# Substitutions in a nanobody against an Acinetobacter 4'-phosphopantetheinyl transferase domain-containing protein

Target sequence: MKIFVHYLCLEKLLNTESSTNKKVLTKIEKKNIQNQRNFYLKEFLHTDKPINITEDRYGKPYAIDYPHLCFNQSHSQSFYALVYNKQNVHVGVDIEDFSRSIHMDALAKRYFHIEEVRKWEEMGKSKKIWLKIWTIKEAVLKAHGLGIRLSLKTLNTNIDDKTNMGIVRHEQLGRFRYQCFDMKSSMMTIAYQDLGMDAEIFFK

Starting nanobody (VHH): QVQLQESGGGLVQAGGSLRLSCAASGSSISNYSVGWYRQAPGKQREFVAISNSGITGYAGSVKGRFTISRDNAKNTVYLQMNSLEPEDTAVYYCNVSLGDEPYWGQGTQVTVSA

Predicted starting complex, target first:
């Protein structure tokens, strides 16, 4: 099973001078990102025709004419990631810049499982561990397809400082696999439906 | 079409270093993503490192110990592996993803003894 990844500087996609030091995108910038996403998906599908992308009732984009195409995207202040396959494997991605200022204690109390908080504190409240937990949770929810707005506290990633891939299980979500990537300036996590084996992940 | 040839593997003691090379022929790889992957006995092939247009990324298990680099004049990508551990023992492959099909080298064996 193959999952393909584009990972690039957000500035290159915007095709304009960045006017913001924040993660807020203009209407034009959002359109440029959508156009580039669709270009990558058209190349993958070997088609010159427009791809009819619409949103489901939860706001997740999908290609109406290509039901086996699964894709998901994420951006940070600095980077953009797109993951996709045409094997009908639900997939999600989340990316966070290491430089982002984060209220880690408050967000961990609100969104982390009690065992995750305990392990994070035992590891000296490492920002890297925090970002692994966060990006795994976000990627898994995005892979599931957002049909369930779950309290993140009930999802235990059960990671430690050496964990970079594994399985997340939850009674309401089912089973998902994930892999964490330490990109030069960001943490990126890819999650996908567990079909009994790890996916091969290929960067484009 | 591109052809890839890995070299630089071997036997090394824990804590040691090796430098792997991935030489490409048939076309320039300067504008493509080149990755390193590894496969230990009885395990699935796993991602190690990626180089793409000034962007580098690493599997968390090797970050800080491994460094990927390019030499475009030689059409070659390198993997510098430092502070090697027995768990790094594997066949290492380089890869270029063009379209739907990845192009793989033959692989080079790395063995790290205690």
């Amino acid at each position: 099973m193959k999952i393909f990844v584009h990972y690039l500087c957000l500035e290159k996609l915007l095709n304009t001078e960045s006017s913001t030091n924040k993660k807020v995108l203009t209407k034009i910038e959002k359109k440029n990102i959508q156009n580039q996403r669709n270009f990558y998906l058209k190349e993958f599908l070997h088609t010159d025709k427009p791809i009819n992308i619409t949103e489901d009732r939860y706001g997740k984009p999908y290609a109406i004419d290509y039901p086996h195409l699964c894709f998901n995207q994420s951006h940070s202040q600095s980077f953009y990631a797109l993951v996709y396959n045409k094997q009908n494997v639900h997939v999600g991605v989340d990316i966070e810049d290491f430089s982002r200022s984060i209220h880690m204690d408050a967000l961990a109390k609100r969104y982390f499982h009690i065992e995750e908080v305990r392990k994070w504190e035992e590891m000296g409240k490492s920002k890297k561990i925090w970002l692994k937990i966060w990006t795994i949770k976000e990627a898994v929810l995005k892979a599931h397809g957002l049909g369930i707005r779950l309290s993140l506290k009930t999802l235990n990633t059960n990671i430690d400082d050496k964990t970079n891939m594994g399985i997340v299980r939850h009674e309401q979500l089912g089973r998902f696999r994930y892999q964490c990537f330490d990109m030069k300036s960001s943490m990126m996590t890819i999650a996908y439906q567990d079909l009994g084996m790890d996916a091969e992940i290929f960067f484009k | 079409q591109v052809q890839l040839q890995e070299s630089g593997g071997g036997l090394v003691q824990a804590g040691g270093s090796l430098r792997l090379s991935c030489a490409a022929s048939g076309s320039s790889i300067s504008n493509y993503s080149v990755g390193w992957y590894r496969q230990a006995p009885g395990k699935q092939r796993e991602f190690v490192a990626i180089s793409n247009s000034g962007i580098t990324g690493y599997a968390g298990s090797v970050k800080g110990r491994f460094t990927i680099s390019r030499d475009n004049a030689k059409n070659t990508v390198y993997l510098q592996m430092n502070s090697l551990e027995p768990e790094d023992t594997a066949v290492y492959y380089c890869n270029v993803s063009l379209g739907d099909e990845p192009y793989w080298g033959q692989g080079t064996q790395v063995t790290v003894s205690a």

The site lay mainly on the target's strands around Tyr7, Phe181 and Phe203, with a flank near His46. In the starting complex, the binder's Phe47, Ile50 and Trp104 covered the target's Phe181, Phe202 and Phe203, while Thr56 and Tyr58 of CDR2 paired backbone to backbone with target Lys184 and Asp182. The binder's Arg45, Lys63 and Asp100 formed salt bridges with target Glu200, Asp182 and Lys86, respectively.

All structures and binding outcomes here were computed, and none was measured. Numbering runs sequentially along each chain and follows no antibody scheme. Each mutant was built on and compared with the incumbent, the best design up to that point.

## 1. Y32E/N52S

When introduced into the starting binder, Y32E/N52S was predicted to improve binding. Position 32 in CDR1 made no lasting target contact as either residue, and Ser52 in CDR2 only grazed target Tyr7 and Lys204, as Asn52 had. The binder's Ile55 picked up a contact with target Phe79, but this hardly explained the gain, and neither substitution could be credited alone. The mutant became the incumbent.

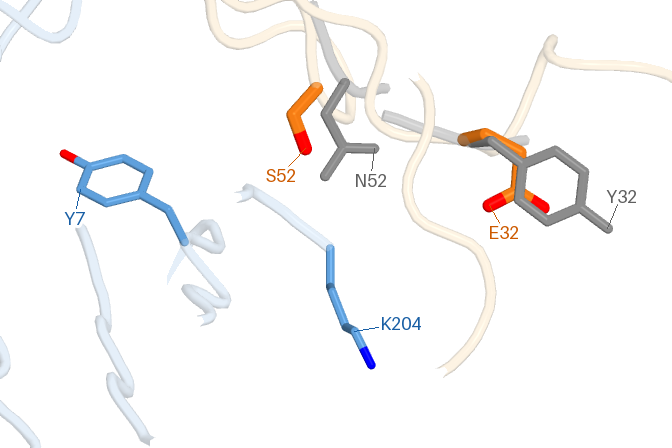
Y32E/N52S with target Tyr7 and Lys204, showing old side chains in gray, new ones in orange and target residues in blue. Only one of the repeated predictions is pictured each time, with dashes for its possible hydrogen bonds; some don't hold up in repeat predictions, and the text doesn't count them.

## 2. I55G

Under I55G, predicted affinity went up sharply. Ile55 in CDR2 had rested against the target's Tyr7, Leu8, Cys9 and Phe79, whereas glycine merely brushed Tyr7. Since the design improved while giving up packing, the branched side chain may have crowded the loop against the target, or glycine may have allowed a more comfortable backbone turn. The substitution was carried forward.

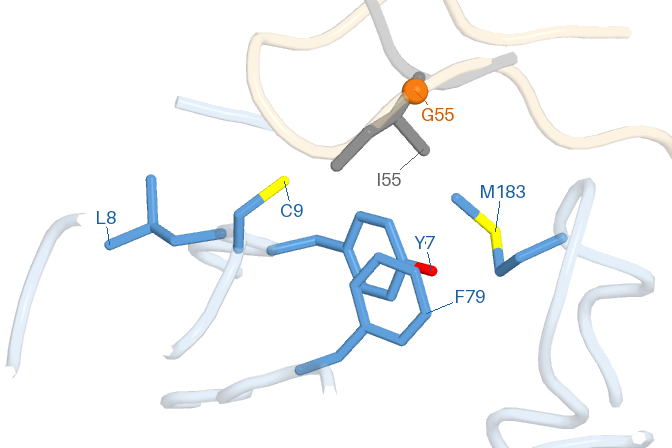
I55G beside target Tyr7, Leu8, Cys9, Phe79 and Met183.

## 3. S52F

There was reason to expect that S52F would make binding much weaker. Ser52 had sat at the edge of contact with target Tyr7, and with phenylalanine there the binder found no reliable placement. Serine and asparagine had both been accommodated, so the ring was probably too large for the space. The incumbent stayed.

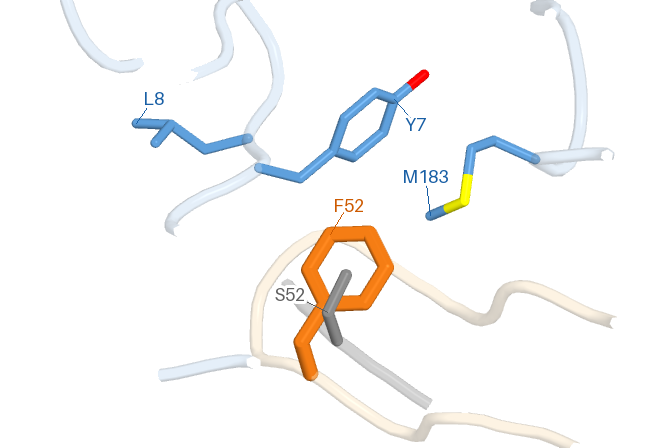
S52F near target Tyr7, Leu8 and Met183.

## 4. I50Y

Incorporating I50Y was predicted to reduce affinity greatly. Ile50 in CDR2 had lain against target Met183 and Phe203, while tyrosine kept only Phe203. The binder shifted, losing the hydrogen bonds from its Ser33 and Gln44 to the target backbone. A compact aliphatic side chain seemed to fit this hydrophobic patch better than a longer ring with a polar tip. The mutant was dropped.

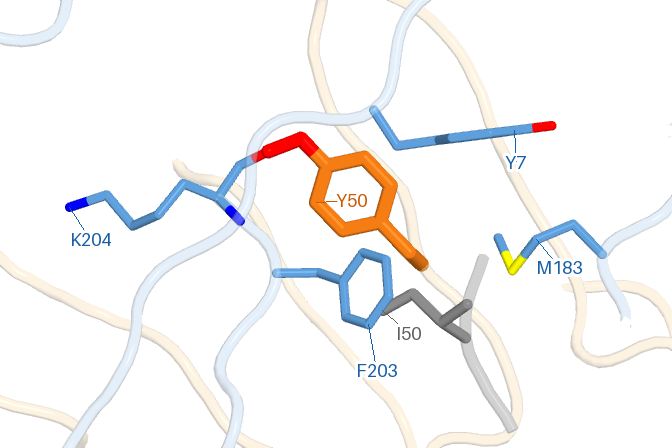
I50Y among target Tyr7, Met183, Phe203 and Lys204.

## 5. S28T

The predicted effect of S28T on binding was essentially null. Neither serine nor threonine at this CDR1 position held a contact with the target, so the added methyl group presumably had nothing to act on. Ser28 was retained.

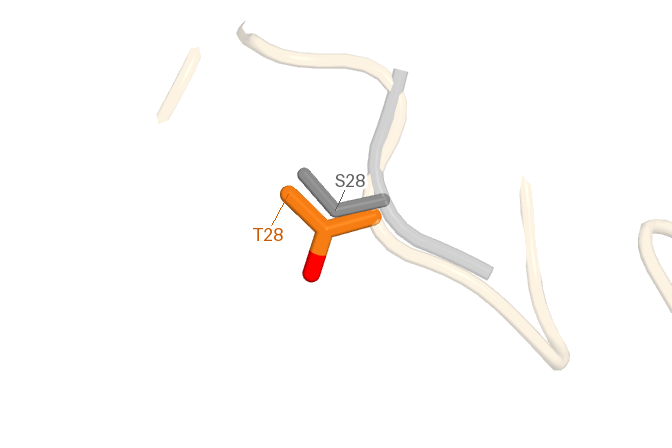
S28T, with no target residue near enough to be drawn.

## 6. G54Y

Note: G54Y was expected to weaken the complex severely. Gly54 in CDR2 had made a backbone-to-backbone hydrogen bond with target Tyr7, and the mutant had no dependable binding pose. So close an approach of two backbones probably left little room for a side chain, and the loop may also have needed glycine's flexibility. The incumbent stood.

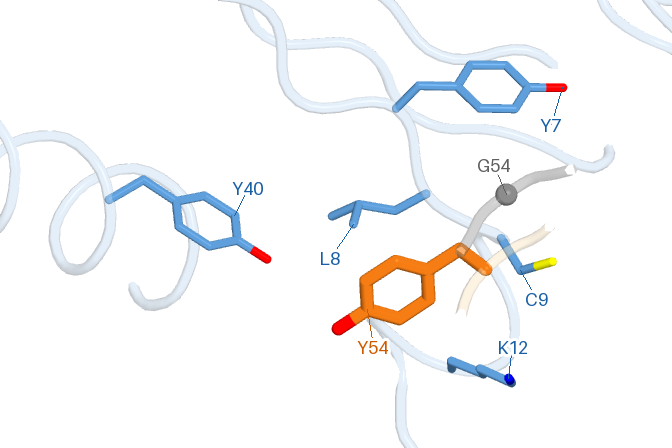
G54Y beside target Tyr7, Leu8, Cys9, Lys12 and Tyr40.

## 7. D100L

When introduced into the incumbent, D100L greatly impaired predicted binding. Asp100 in CDR3 had packed against target Phe44 and Lys86 and formed a salt bridge with the lysine. Leucine lay against Glu43 and His46 instead, with no charge or hydrogen-bonding group to offer these polar neighbors. Losing the ion pair was a likely cost, and Asp100 was kept.

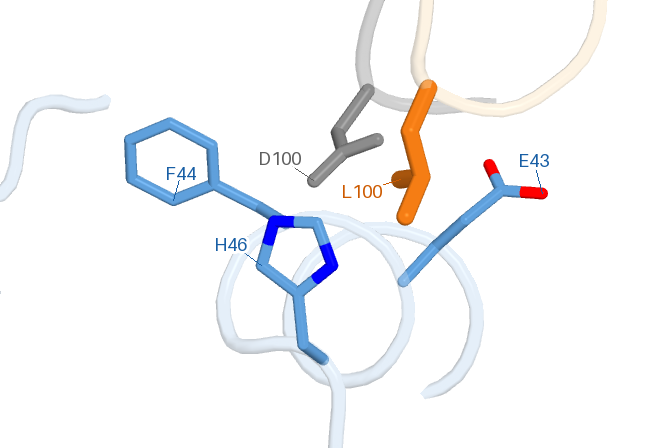
D100L with target Glu43, Phe44 and His46, the old binder laid onto the new pose.

## 8. G99P

Under G99P, computed affinity fell steeply. Proline preserved the backbone hydrogen bond from this CDR3 position to target Lys204 and added packing on His46. However, the binder's Asn95 lost its contact with target Phe202, and its Asp100 no longer packed against Lys86. The rigid ring may have forced the loop into a less suitable shape despite the new contacts. It was not adopted.

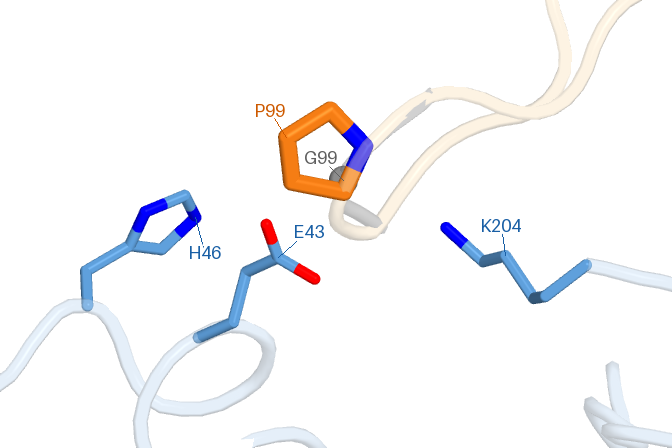
G99P near target Glu43, His46 and Lys204.

## 9. G54D/N95T

There was reason to expect much weaker binding with G54D/N95T. In the incumbent, Gly54 had bonded to the backbone of target Tyr7, and Asn95 in CDR3 had touched target Phe202. The mutant could not be placed with confidence. Crowding at position 54 would agree with G54Y, but the two substitutions were not separated, and both were discarded.

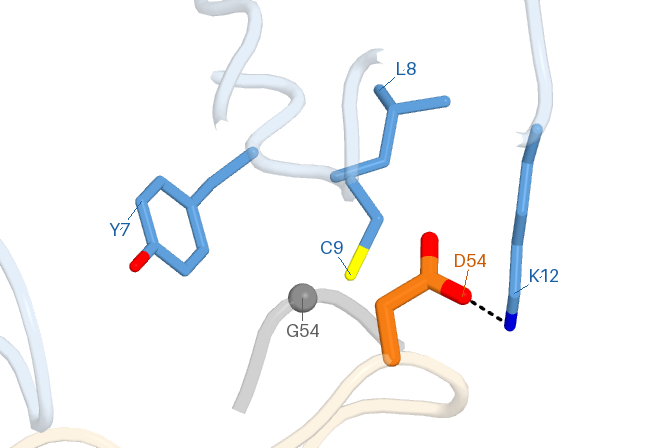
G54D beside target Tyr7, Leu8, Cys9 and Lys12.

## 10. S97F

Incorporating S97F was predicted to boost affinity. Ser97 in CDR3 had reached only target Phe4, whereas phenylalanine packed against Phe4, Phe202 and Lys204. The ring plausibly filled out an aromatic cluster, with the lysine's aliphatic stem alongside. The binder's Arg45 also gained contact with Phe202, and its Tyr37 moved its hydrogen bond from the backbone of target Ile201 to that of Phe203. This mutant became the incumbent.

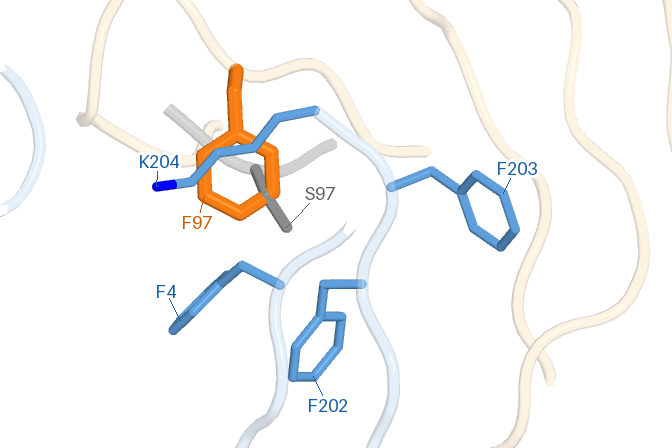
S97F among target Phe4, Phe202, Phe203 and Lys204.

## 11. F97H/D100N

The predicted effect of F97H/D100N was strongly unfavorable. The smaller, more polar His97 kept target Lys204 but lost Phe4 and Phe202. The binder's Asp100 had by now been hydrogen-bonded to target His46 and ion-paired with Lys204, and asparagine could offer both only neutral hydrogen bonds. Lost aromatic packing, lost charge or both could have been responsible. The incumbent was kept.

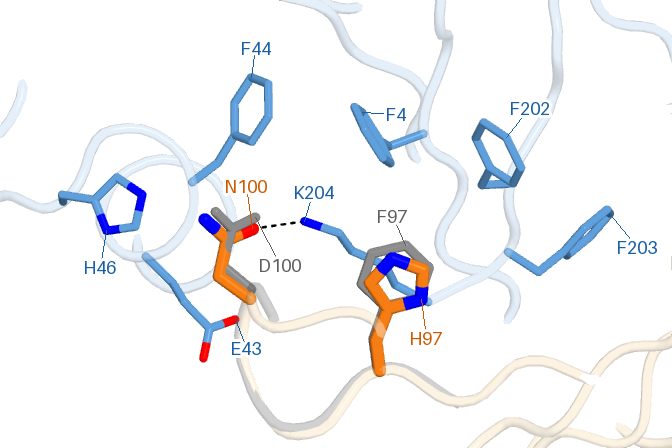
F97H/D100N with target Phe4, Phe44, His46, Phe202 and Lys204.

## 12. T56N/G57D

Note: T56N/G57D was expected to weaken the complex greatly. Thr56 in CDR2 had paired with the backbone of target Lys184, and Gly57 had skimmed Asp182, Met183 and Lys184. No credible pose emerged for the mutant. Aspartate may have crowded the paired backbones or been repelled by target Asp182, although its effect was not isolated. Neither substitution was kept.

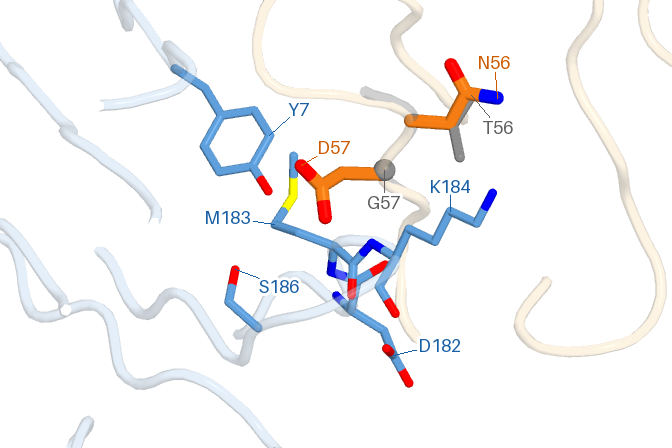
T56N/G57D laid onto the earlier design's pose, near target Asp182, Met183 and Lys184.

## 13. G57F/D100N

When introduced together, G57F/D100N was predicted to impair binding severely. Phe57 reached target Tyr7, Leu8 and Cys9, away from the strand that glycine had skimmed, and the whole binder shifted. Asn100 again hydrogen-bonded to target His46 and Lys204 without the salt bridge. Bulk at position 57 may have displaced the binder, but the missing charge could also have contributed. The mutant was set aside.

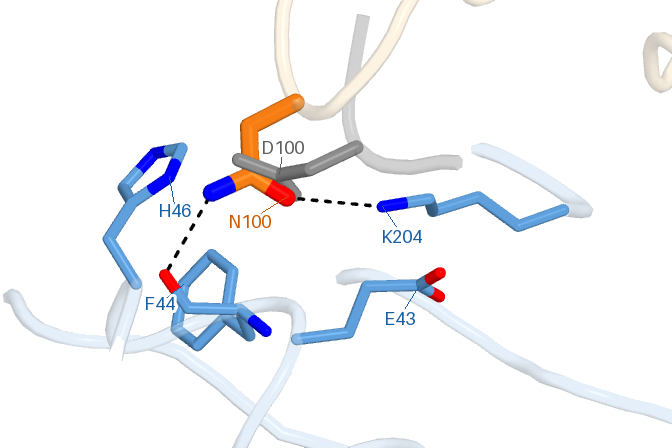
D100N with target Glu43, Phe44, His46 and Lys204.

## 14. T56G/Y58F

Under T56G/Y58F, predicted affinity held about steady. Gly56 and Phe58 made the same backbone hydrogen bonds to target Lys184 and Asp182 as threonine and tyrosine had. This part of CDR2 apparently held on through its main chain, needing neither the threonine side chain nor the tyrosine hydroxyl. The incumbent remained.

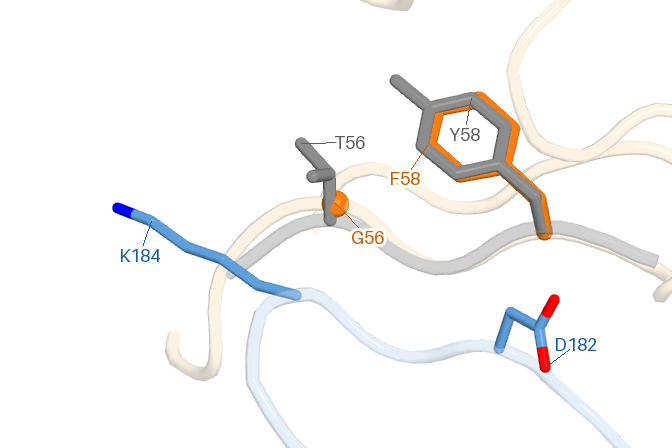
T56G/Y58F alongside target Asp182 and Lys184.

## 15. S53F/G54L

There was reason to expect that S53F/G54L would make binding far weaker. Both CDR2 residues had lightly touched target Tyr7, Leu8 and Cys9. Phe53 only grazed Lys12, while Leu54 packed against Leu8 and Lys12, and the binder's Ser52 lost its hydrogen bond to the Tyr7 backbone. Added bulk probably held the loop off that strand, though the share of each substitution was unknown. The pair was dropped.

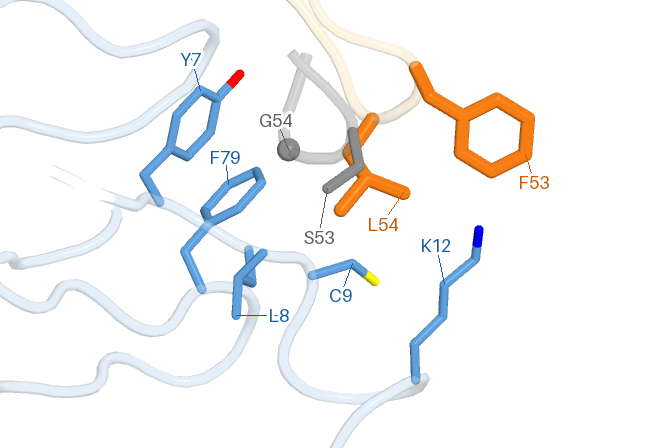
S53F/G54L near target Tyr7, Leu8, Cys9, Lys12 and Phe79.

## 16. G99R

Incorporating G99R was not predicted to alter affinity appreciably. Like glycine, arginine made only glancing contact with target Glu43 and formed no salt bridge. The neighboring Asp100 lost its contacts with target Phe44 and His46 at little apparent cost. Set beside G99P, this suggested that position 99 tolerated size better than a constrained backbone. Gly99 was retained.

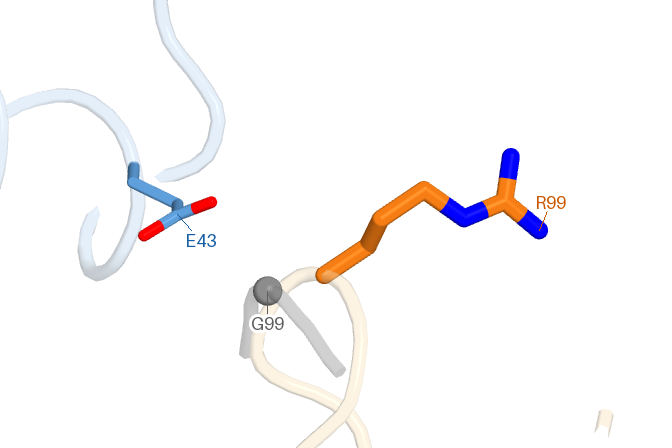
G99R near target Glu43.

## 17. G54N

The predicted effect of G54N was strongly unfavorable. Gly54 had been lightly touching target Tyr7, Leu8, Cys9 and Phe79, and the asparagine mutant had no well-defined pose. Asparagine can often stand in for glycine in turns, so the result suggested a shortage of room, consistent with the other variants here. The incumbent stayed.

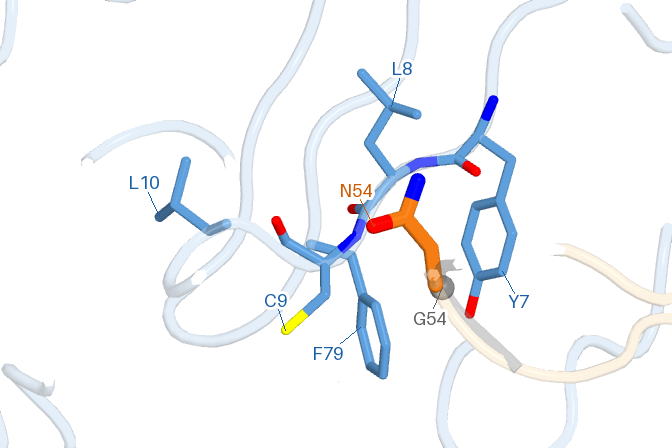
G54N laid onto the earlier design's pose, beside target Tyr7, Leu8, Cys9, Leu10 and Phe79.

## The resulting design

The best design overall was mutant 10, carrying Y32E/N52S/I55G/S97F. It had a confidently modelled interface and was predicted to bind far better than the starting nanobody.

Final sequence: QVQLQESGGGLVQAGGSLRLSCAASGSSISNESVGWYRQAPGKQREFVAISSSGGTGYAGSVKGRFTISRDNAKNTVYLQMNSLEPEDTAVYYCNVFLGDEPYWGQGTQVTVSA

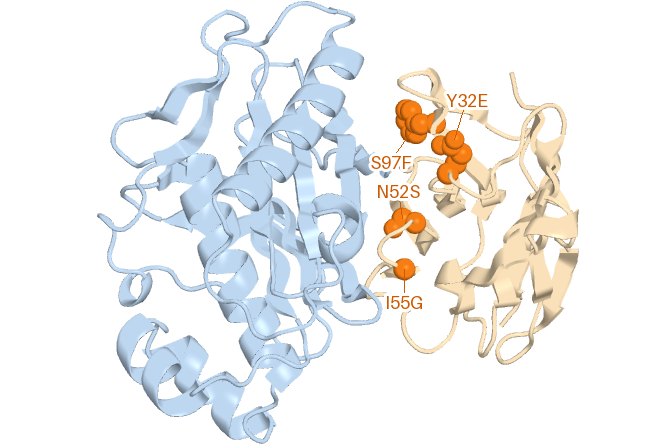
The final complex, with the target in pale blue, the binder in pale orange and the side chains that differ from the start as orange spheres.

## What this target wants from a binder

The predictions favored hydrophobic cover for the target's exposed phenylalanines: binder Phe97 against Phe4 and Phe202, and a compact Ile50, rather than tyrosine, against Phe203. The framework's Tyr37, Phe47 and Trp104 completed that cover, and Arg45 and Lys63 supplied salt bridges, though none of these was varied.

In CDR2, the predictions favored small residues that let the backbone approach the target: serine at 52 and glycine at 54 and 55. Glycine at 57 also looked preferable, although it was only replaced in double mutants. Positions 56 and 58 contributed mainly backbone bonds and tolerated the side-chain changes in T56G/Y58F.

In CDR3, they favored aspartate at 100 within reach of a target lysine, since every mutant lacking that charge fared much worse, though only leucine was tested alone. The changes to avoid were a large ring at 52, a side chain at 54, proline at 99 and a hydrophobic residue in place of Asp100.